# Side-chain changes in an antibody Fv against a Brachionus lipocalin-family protein

The site posed a mixed chemical problem: acidic and small polar side chains, which are costly to bury without partners, lay alongside exposed leucines on a surface of strands and loops. The target was a lipocalin/cytosolic fatty-acid binding domain-containing protein from Brachionus. All structures and shifts in binding came from computation, not experiment.

Target: MASELLGTWILEQSENINEYFKQLGMAANRRKVAVTIKPSVVISKSDDDLWCIAIDMKSKGTETVFRVGNEVDSSNELKYVFDIRFYFDSRKRCRSVFHFENPNKLIQKMHFIDTEESQVIIREITTDGNLLETMEMNGVQATRLFKRA

Starting Fv: VH: DVQLQESGPSLVKPSQTLSLTCSVTGDSVTKNRWSWIRKFPGNRLEYMGYVKEDGNLYYNPSLKSRISITRDTSKNQYYLDLNSVTTEDTATYYCANGGGRYWGQGTLVTVSA VL: DIVLTQSPATLSVTPGNSVSLSCRASQSVYFGLHWYQQKSHESPRLLIKYAKTLLSGIPSRFSGSGSGTDFTLSINSVETEDFGMYFCQQLYKNPPTFGGGTKLEIK

Structure prediction before any mutation:
Amino acid sequence: MASELLGTWILEQSENINEYFKQLGMAANRRKVAVTIKPSVVISKSDDDLWCIAIDMKSKGTETVFRVGNEVDSSNELKYVFDIRFYFDSRKRCRSVFHFENPNKLIQKMHFIDTEESQVIIREITTDGNLLETMEMNGVQATRLFKRA
Amino acid sequence: DVQLQESGPSLVKPSQTLSLTCSVTGDSVTKNRWSWIRKFPGNRLEYMGYVKEDGNLYYNPSLKSRISITRDTSKNQYYLDLNSVTTEDTATYYCANGGGRYWGQGTLVTVSA
Amino acid sequence: DIVLTQSPATLSVTPGNSVSLSCRASQSVYFGLHWYQQKSHESPRLLIKYAKTLLSGIPSRFSGSGSGTDFTLSINSVETEDFGMYFCQQLYKNPPTFGGGTKLEIK
Repeated sequence: MASELLGTWILEQSENINEYFKQLGMAANRRKVAVTIKPSVVISKSDDDLWCIAIDMKSKGTETVFRVGNEVDSSNELKYVFDIRFYFDSRKRCRSVFHFENPNKLIQKMHFIDTEESQVIIREITTDGNLLETMEMNGVQATRLFKRA
Repeated sequence: DVQLQESGPSLVKPSQTLSLTCSVTGDSVTKNRWSWIRKFPGNRLEYMGYVKEDGNLYYNPSLKSRISITRDTSKNQYYLDLNSVTTEDTATYYCANGGGRYWGQGTLVTVSA
Repeated sequence: DIVLTQSPATLSVTPGNSVSLSCRASQSVYFGLHWYQQKSHESPRLLIKYAKTLLSGIPSRFSGSGSGTDFTLSINSVETEDFGMYFCQQLYKNPPTFGGGTKLEIK
């Protein structure tokens, strides 16, 4: 059964993104600009079950390629998400493990190697077919709602 | 520009099948989620089920053994069949898109001997 | 199923005054909550999608707030056309469910 997560997703609204960026260590001046960025997300899967989540920030982007259950390096996700002009923290090395709670709910558990901090990103399909992305770190939760392109 | 309209009988006898049609104009039945929702006397709303863009279905578990939703892409219509009705199925039936922006006018169906 | 509890059941208000309607979910729905108005003999009218987003064509006196389990629909300076029923709906988890409604009536 094909996951409804597959496809191209356009940001419609977000909540509490500034406070989430603060937990990631982003300074206030950088957060002012970072919260105005409207990413798009492409979720794809190969025939041999290799998943890709690509985050497009207009002229640049990141990709995280993974197999469910396998630990992968996800350090570049943070680097590209915050753009080198506004946020750069080369000490934020992290790895992720992805698992499905059901075919339409994908959980990414991130572990920060240098600080032993953790964050969770949940991507799931709402009953009207939208993508809800929930990001939690240090008790601070942010959300993004995406519509299918 | 998008319009939905329910049609079907206003009176159904107990144990029979309630059959309704939703006619969609201004959008395609293959390009959206399309749902059936009913409102009981006393203002209680119940989401009955939907058909997705790819034709896959969701049925509220409270109705699963009795409900069927189908569509006809050539007529741009989708349908509700509710089997084995009782007087407790008396309600106003609405068709609506999945996001809830567009609703039909509603059709009252009374189940009575 | 996720239960949505609306309060109060009935709210009497003099036109020109402001009101707030409450919807509480039995578990987090994040911001996956819609607000509808339904007047007598009409179909539901979507006012607010995803807790806070006002639909095009809906008067700016309507606003939504909240996330998680506690949600509020606010109407500033109630007008006579605003009287009727108001429902919340969660669409985070199947089956989508509706609240029991709040009746807004003239005082």

Numbering runs sequentially along each chain. Antibody residues are marked HC (heavy chain) or LC (light chain), and unmarked residues belong to the target. Each mutant was built on and compared with the baseline, the best design up to that point.

## LC F31L/L91G

LC F31, in CDR-L1, lay against Q13, L132, T143 and L145. LC L91, in CDR-L3, hydrogen-bonded to T127 through its backbone and rested on D128. The modelled interaction became much weaker, and the mutant could not be placed reliably. Both changes removed nonpolar bulk, so either could have been responsible.

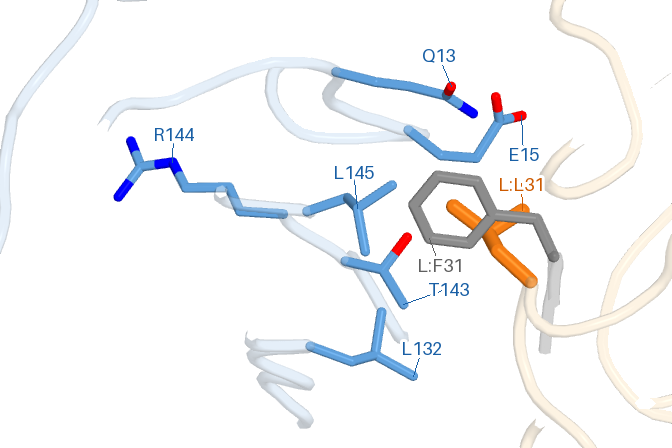
LC F31L near target Q13, L132, T143 and L145, with the old side chain gray, the new one orange and the target blue. Only one of the repeated predictions is pictured each time, with dashes for its possible hydrogen bonds; some don't hold up in repeat predictions, and the text doesn't count them.

## HC E53P, LC L91G

The same glycine was paired with a proline in CDR-H2, where HC E53 had no lasting target contact. Predicted binding weakened sharply, leaving the pose uncertain. Glycine may have loosened the backbone that held T127, although proline could also have distorted its own loop.

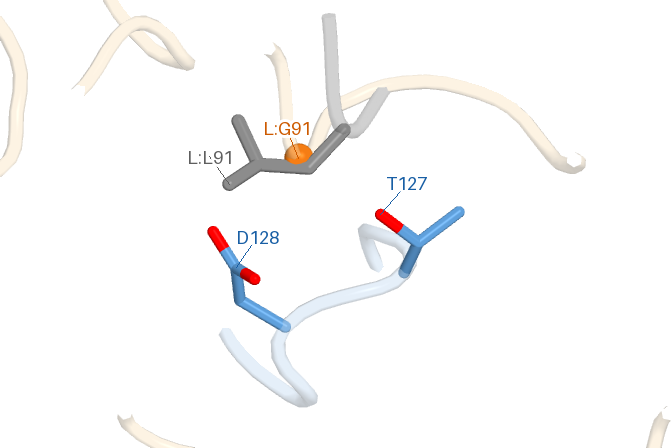
LC L91G beside target T127 and D128.

## HC G98A, LC N94H

HC G98, in CDR-H3, only grazed D128, while LC N94 lay against T127. The modelled interaction grew stronger, and this mutant became the baseline. HC A98 now packed against D128 and LC H94 stayed on T127, though LC F31 left Q13. The added methyl plausibly filled a small gap, but its effect was not separated from the histidine's.

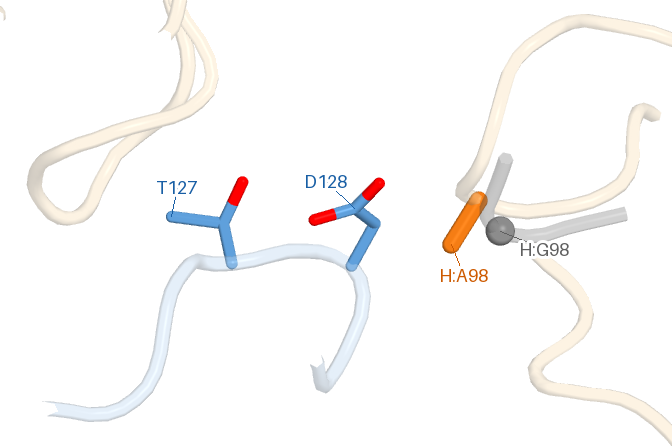
HC G98A beside target T127 and D128.

## HC A98G, LC L91G

This mutant removed the new methyl and the LC L91 side chain, both of which touched D128. The result was a far weaker modelled interaction with no dependable pose. LC L91G had now accompanied large losses with different partners, suggesting that the leucine supported the grip on this target loop.

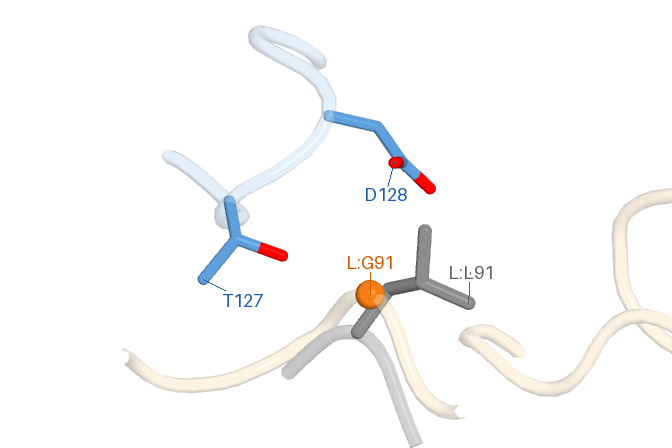
LC L91G with target T127 and D128.

## LC Y92W/P96L

In CDR-L3, LC Y92 hydrogen-bonded to E124 and lay against it and L132, while LC P96 touched T127. Predicted binding fell steeply, and no trustworthy complex emerged. Tryptophan lacks the tyrosine hydroxyl, and replacing proline may have relaxed the loop's shape.

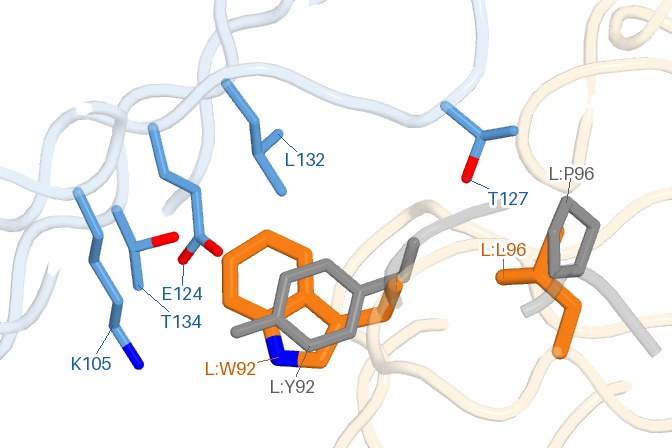
LC Y92W/P96L near target E124, T127 and L132.

## LC F31Y/Y50R

LC F31 now touched S14, E15 and T143. LC Y50, in CDR-L2, hydrogen-bonded to D128 and N130, reached Q13 through its backbone and packed on D128 and L145. The modelled interaction was much weaker, with an unresolved pose. Despite the nearby acids, arginine may have been a poor substitute for a ring against L145, though the added hydroxyl at LC 31 could also have contributed.

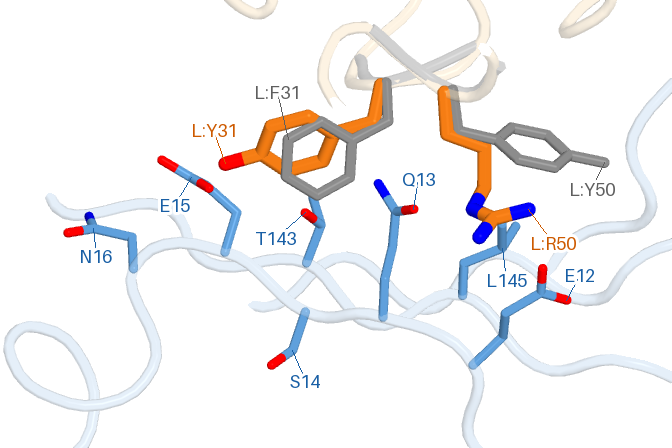
LC F31Y/Y50R overlaid on the baseline pose, near target E12, Q13, E15 and L145.

## LC Y50W/Y92F

These changes kept aromatic rings but removed the hydroxyls of LC Y50, a partner of D128 and N130, and LC Y92, a partner of E124. A large weakening followed in the model, and the binding geometry was uncertain. Aromatic character alone apparently did not suffice at one or both positions.

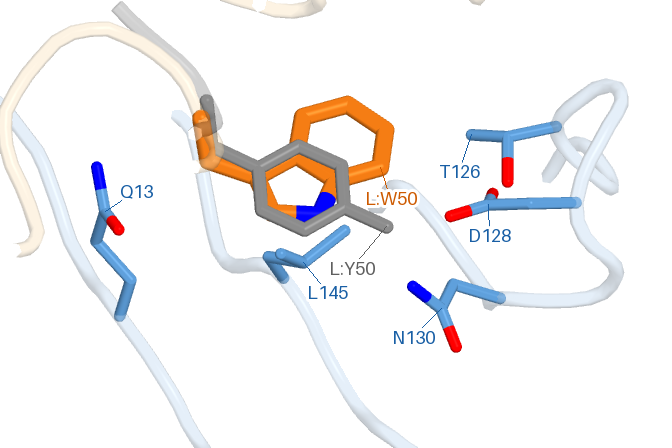
LC Y50W near target D128, N130 and L145.

## LC Y30F/F31I

LC Y30 packed against L132, T134 and Q141, and LC F31 against S14, E15 and T143. The pair strengthened the modelled interaction and was carried forward. LC F30 kept the tyrosine's partners, while LC I31 met Q13, E15 and L132. The hydroxyl at LC 30 had made no steady bond to the target and seemed dispensable, but either change could have supplied the gain.

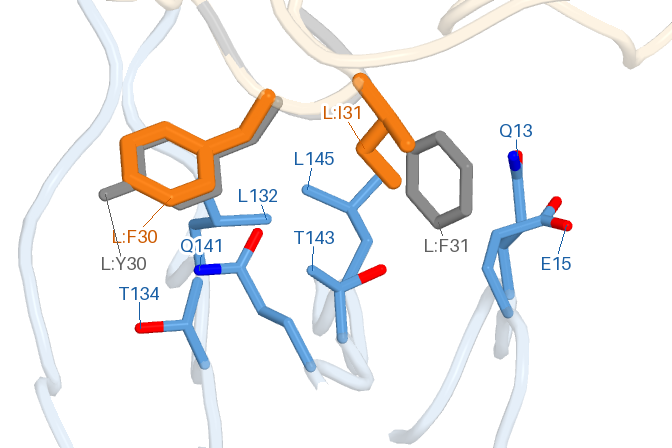
LC Y30F/F31I near target Q13, E15, L132, T134 and Q141.

## HC A98H, LC K93S

HC A98 sat against D128, and LC K93 merely brushed T127. The modelled interaction came out far weaker. Yet HC H98 still touched D128 and hydrogen-bonded to T127, as HC Y50 now did, while LC S93 remained peripheral. Elsewhere, HC K52 lost packing on E4, LC I31 left L132 and LC Y50 lost a bond to T126. The bulky histidine may have displaced the target, or the lysine's charge may have mattered near this acidic site.

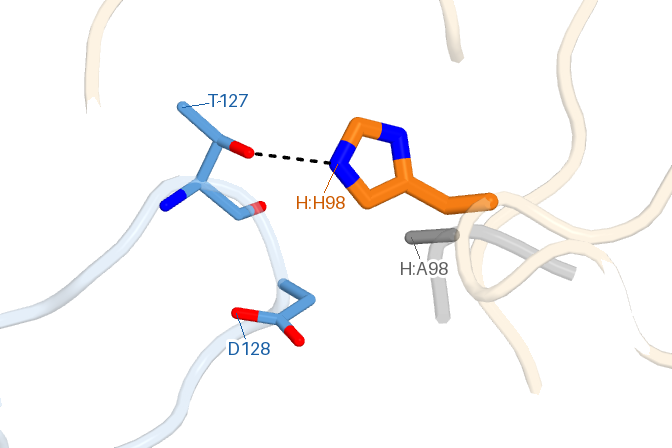
HC A98H beside target T127 and D128.

## HC R33K/G99T

HC R33, in CDR-H1, formed a salt bridge with E4, hydrogen-bonded to the T127 backbone and lay on D128, which HC G99 skimmed. Predicted binding was greatly weakened, and the model settled on no reliable arrangement. Lysine kept the charge but perhaps could not bridge partners as the branched guanidinium did, and threonine may have crowded CDR-H3.

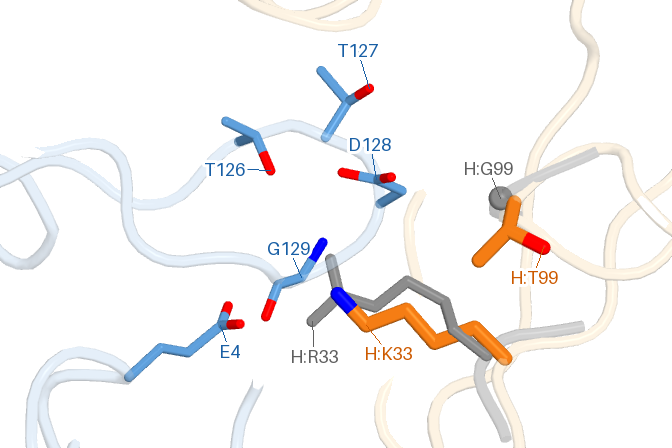
HC R33K/G99T near target E4, T127 and D128.

## LC I31F/G32L

LC I31 touched Q13, E15 and L132, whereas LC G32 had no persistent partner. The modelled interaction was stronger, making this mutant the baseline. LC L32 reached T126, L132 and L145, and the restored LC F31 covered Q13, S14, E15, T143 and L145. LC Y50 traded its T126 bond for packing on E12, and E15 exchanged a salt bridge with LC K52 for a hydrogen bond with LC S67. Leucine probably filled a vacant hydrophobic patch, although it was never tested alone.

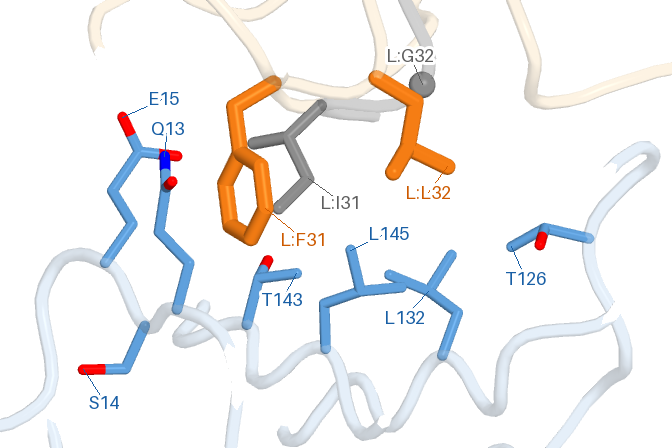
LC I31F/G32L near target Q13, E15, T126, L132 and L145.

## HC N56S, LC L91V

HC N56, in CDR-H2, touched M1, and LC L91 still held T127 and D128. The changes gave a weaker modelled interaction. LC V91 preserved the leucine's contacts, but HC S56 no longer reached M1. That loss or a poorer fit of the shorter valine could have explained the decline.

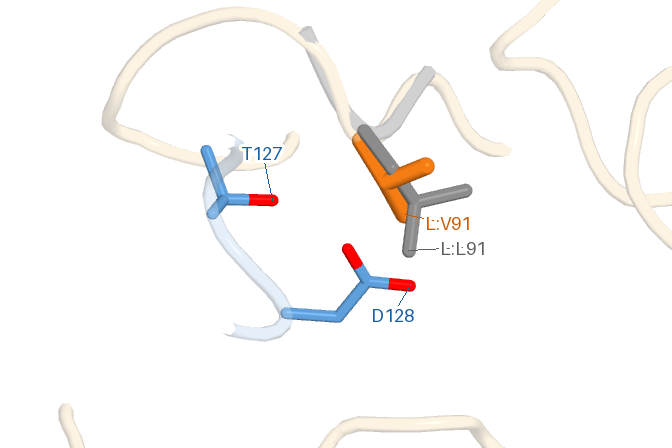
LC L91V beside target T127 and D128.

## LC L91V/Y92H

Here the valine was combined with replacement of LC Y92, which contacted E124 and L132. Predicted binding again weakened. LC V91 kept its partners, but LC H92 lost the E124 hydrogen bond and made only glancing contacts. Histidine was probably too short to serve as tyrosine had, though valine may have shared the cost.

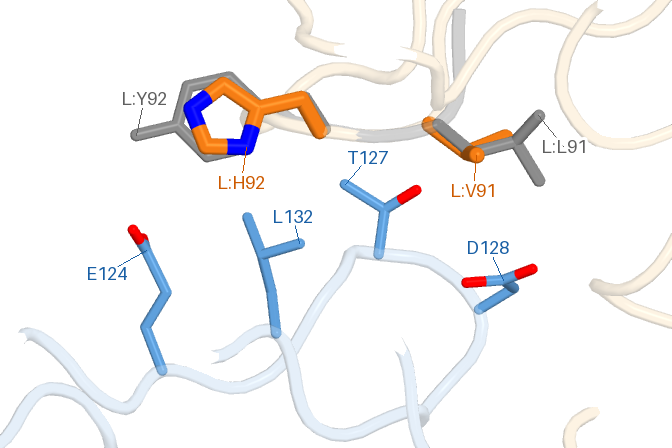
LC L91V/Y92H near target E124, T127, D128 and L132.

## HC Y50F, LC L91T

HC Y50 lay at the edge of T127, the backbone partner of LC L91. The modelled interaction weakened greatly. HC F50 stayed marginal, and LC T91 kept the backbone bonds but lost D128. HC A98 also left D128, HC K52 lost packing on E4, and the LC K49 salt bridge to E12 broke. Backbone bonding apparently was not enough without nonpolar bulk at LC 91, though the heavy-chain change was not excluded as a cause.

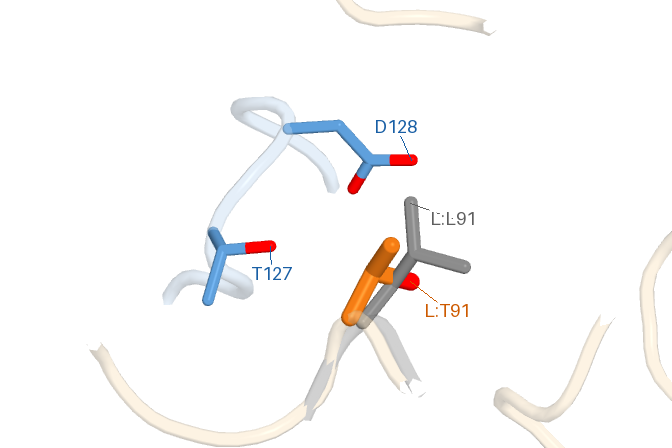
LC L91T beside target T127 and D128.

## HC Y50V, LC H94Y

Both old residues faced T127, HC Y50 lightly and LC H94 more closely. The modelled interaction was essentially unchanged, so the baseline was retained. HC V50 lost contact, while LC Y94 packed on T127 and hydrogen-bonded to its backbone. HC R33 lost its own bond there but touched G129, and HC K52 lost packing on E4. Gains and losses may have cancelled.

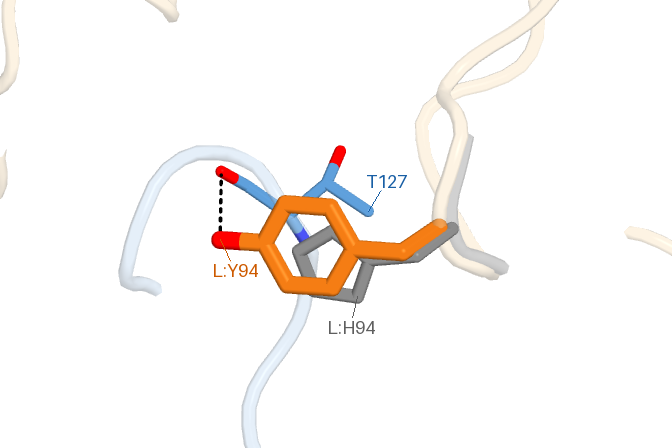
LC H94Y beside target T127.

## HC R33L/G99I

Hydrophobic side chains replaced HC R33, which linked E4, T127 and D128, and HC G99, at the fringe of D128. A much weaker modelled interaction resulted. HC L33 only brushed T127 and D128, and HC I99 found no stable partner. Losing the salt bridge and hydrogen bond was the likeliest cause, although glycine may also have been needed for loop shape.

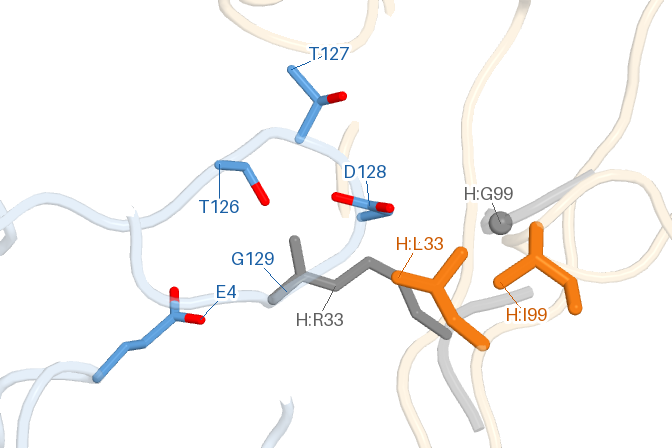
HC R33L/G99I near target E4, T127 and D128.

## Final design and site preferences

The best design was the baseline established by LC I31F/G32L. It differed from the start by HC G98A and LC Y30F/G32L/N94H, and its modelled interaction was far stronger, with a confidently predicted interface.

Final Fv: VH: DVQLQESGPSLVKPSQTLSLTCSVTGDSVTKNRWSWIRKFPGNRLEYMGYVKEDGNLYYNPSLKSRISITRDTSKNQYYLDLNSVTTEDTATYYCANAGGRYWGQGTLVTVSA VL: DIVLTQSPATLSVTPGNSVSLSCRASQSVFFLLHWYQQKSHESPRLLIKYAKTLLSGIPSRFSGSGSGTDFTLSINSVETEDFGMYFCQQLYKHPPTFGGGTKLEIK

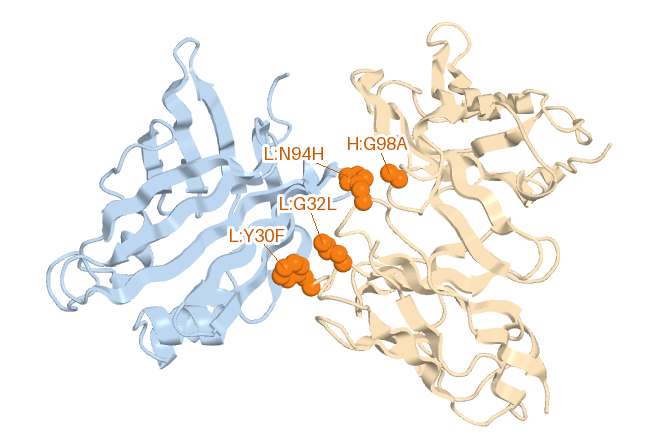
The final complex, with the target pale blue, the Fv pale orange and side chains that differ from the start as orange spheres.

Because changes came in pairs, individual preferences remained inferences. Around the T127–D128 loop, the predictions favored leucine at LC 91, a small alanine at HC 98 and arginine at HC 33, which shared E4 with HC K52. Histidine or tyrosine appeared acceptable at LC 94. They favored tyrosines at LC 50 and LC 92, able to pack while hydrogen-bonding to D128, N130 and E124, with LC K49 pairing with E12. Over L132, L145 and the neighboring threonines, they favored the nonpolar set LC F30, F31 and L32.

The predictions argued against shrinking LC L91, replacing either of those tyrosines, exchanging HC R33 even for lysine, or enlarging HC 98 to histidine. Mutants that replaced HC G99 or LC P96 also fared poorly. Overall, they favored adding nonpolar packing in unfilled space while preserving the polar partners of the target's acids.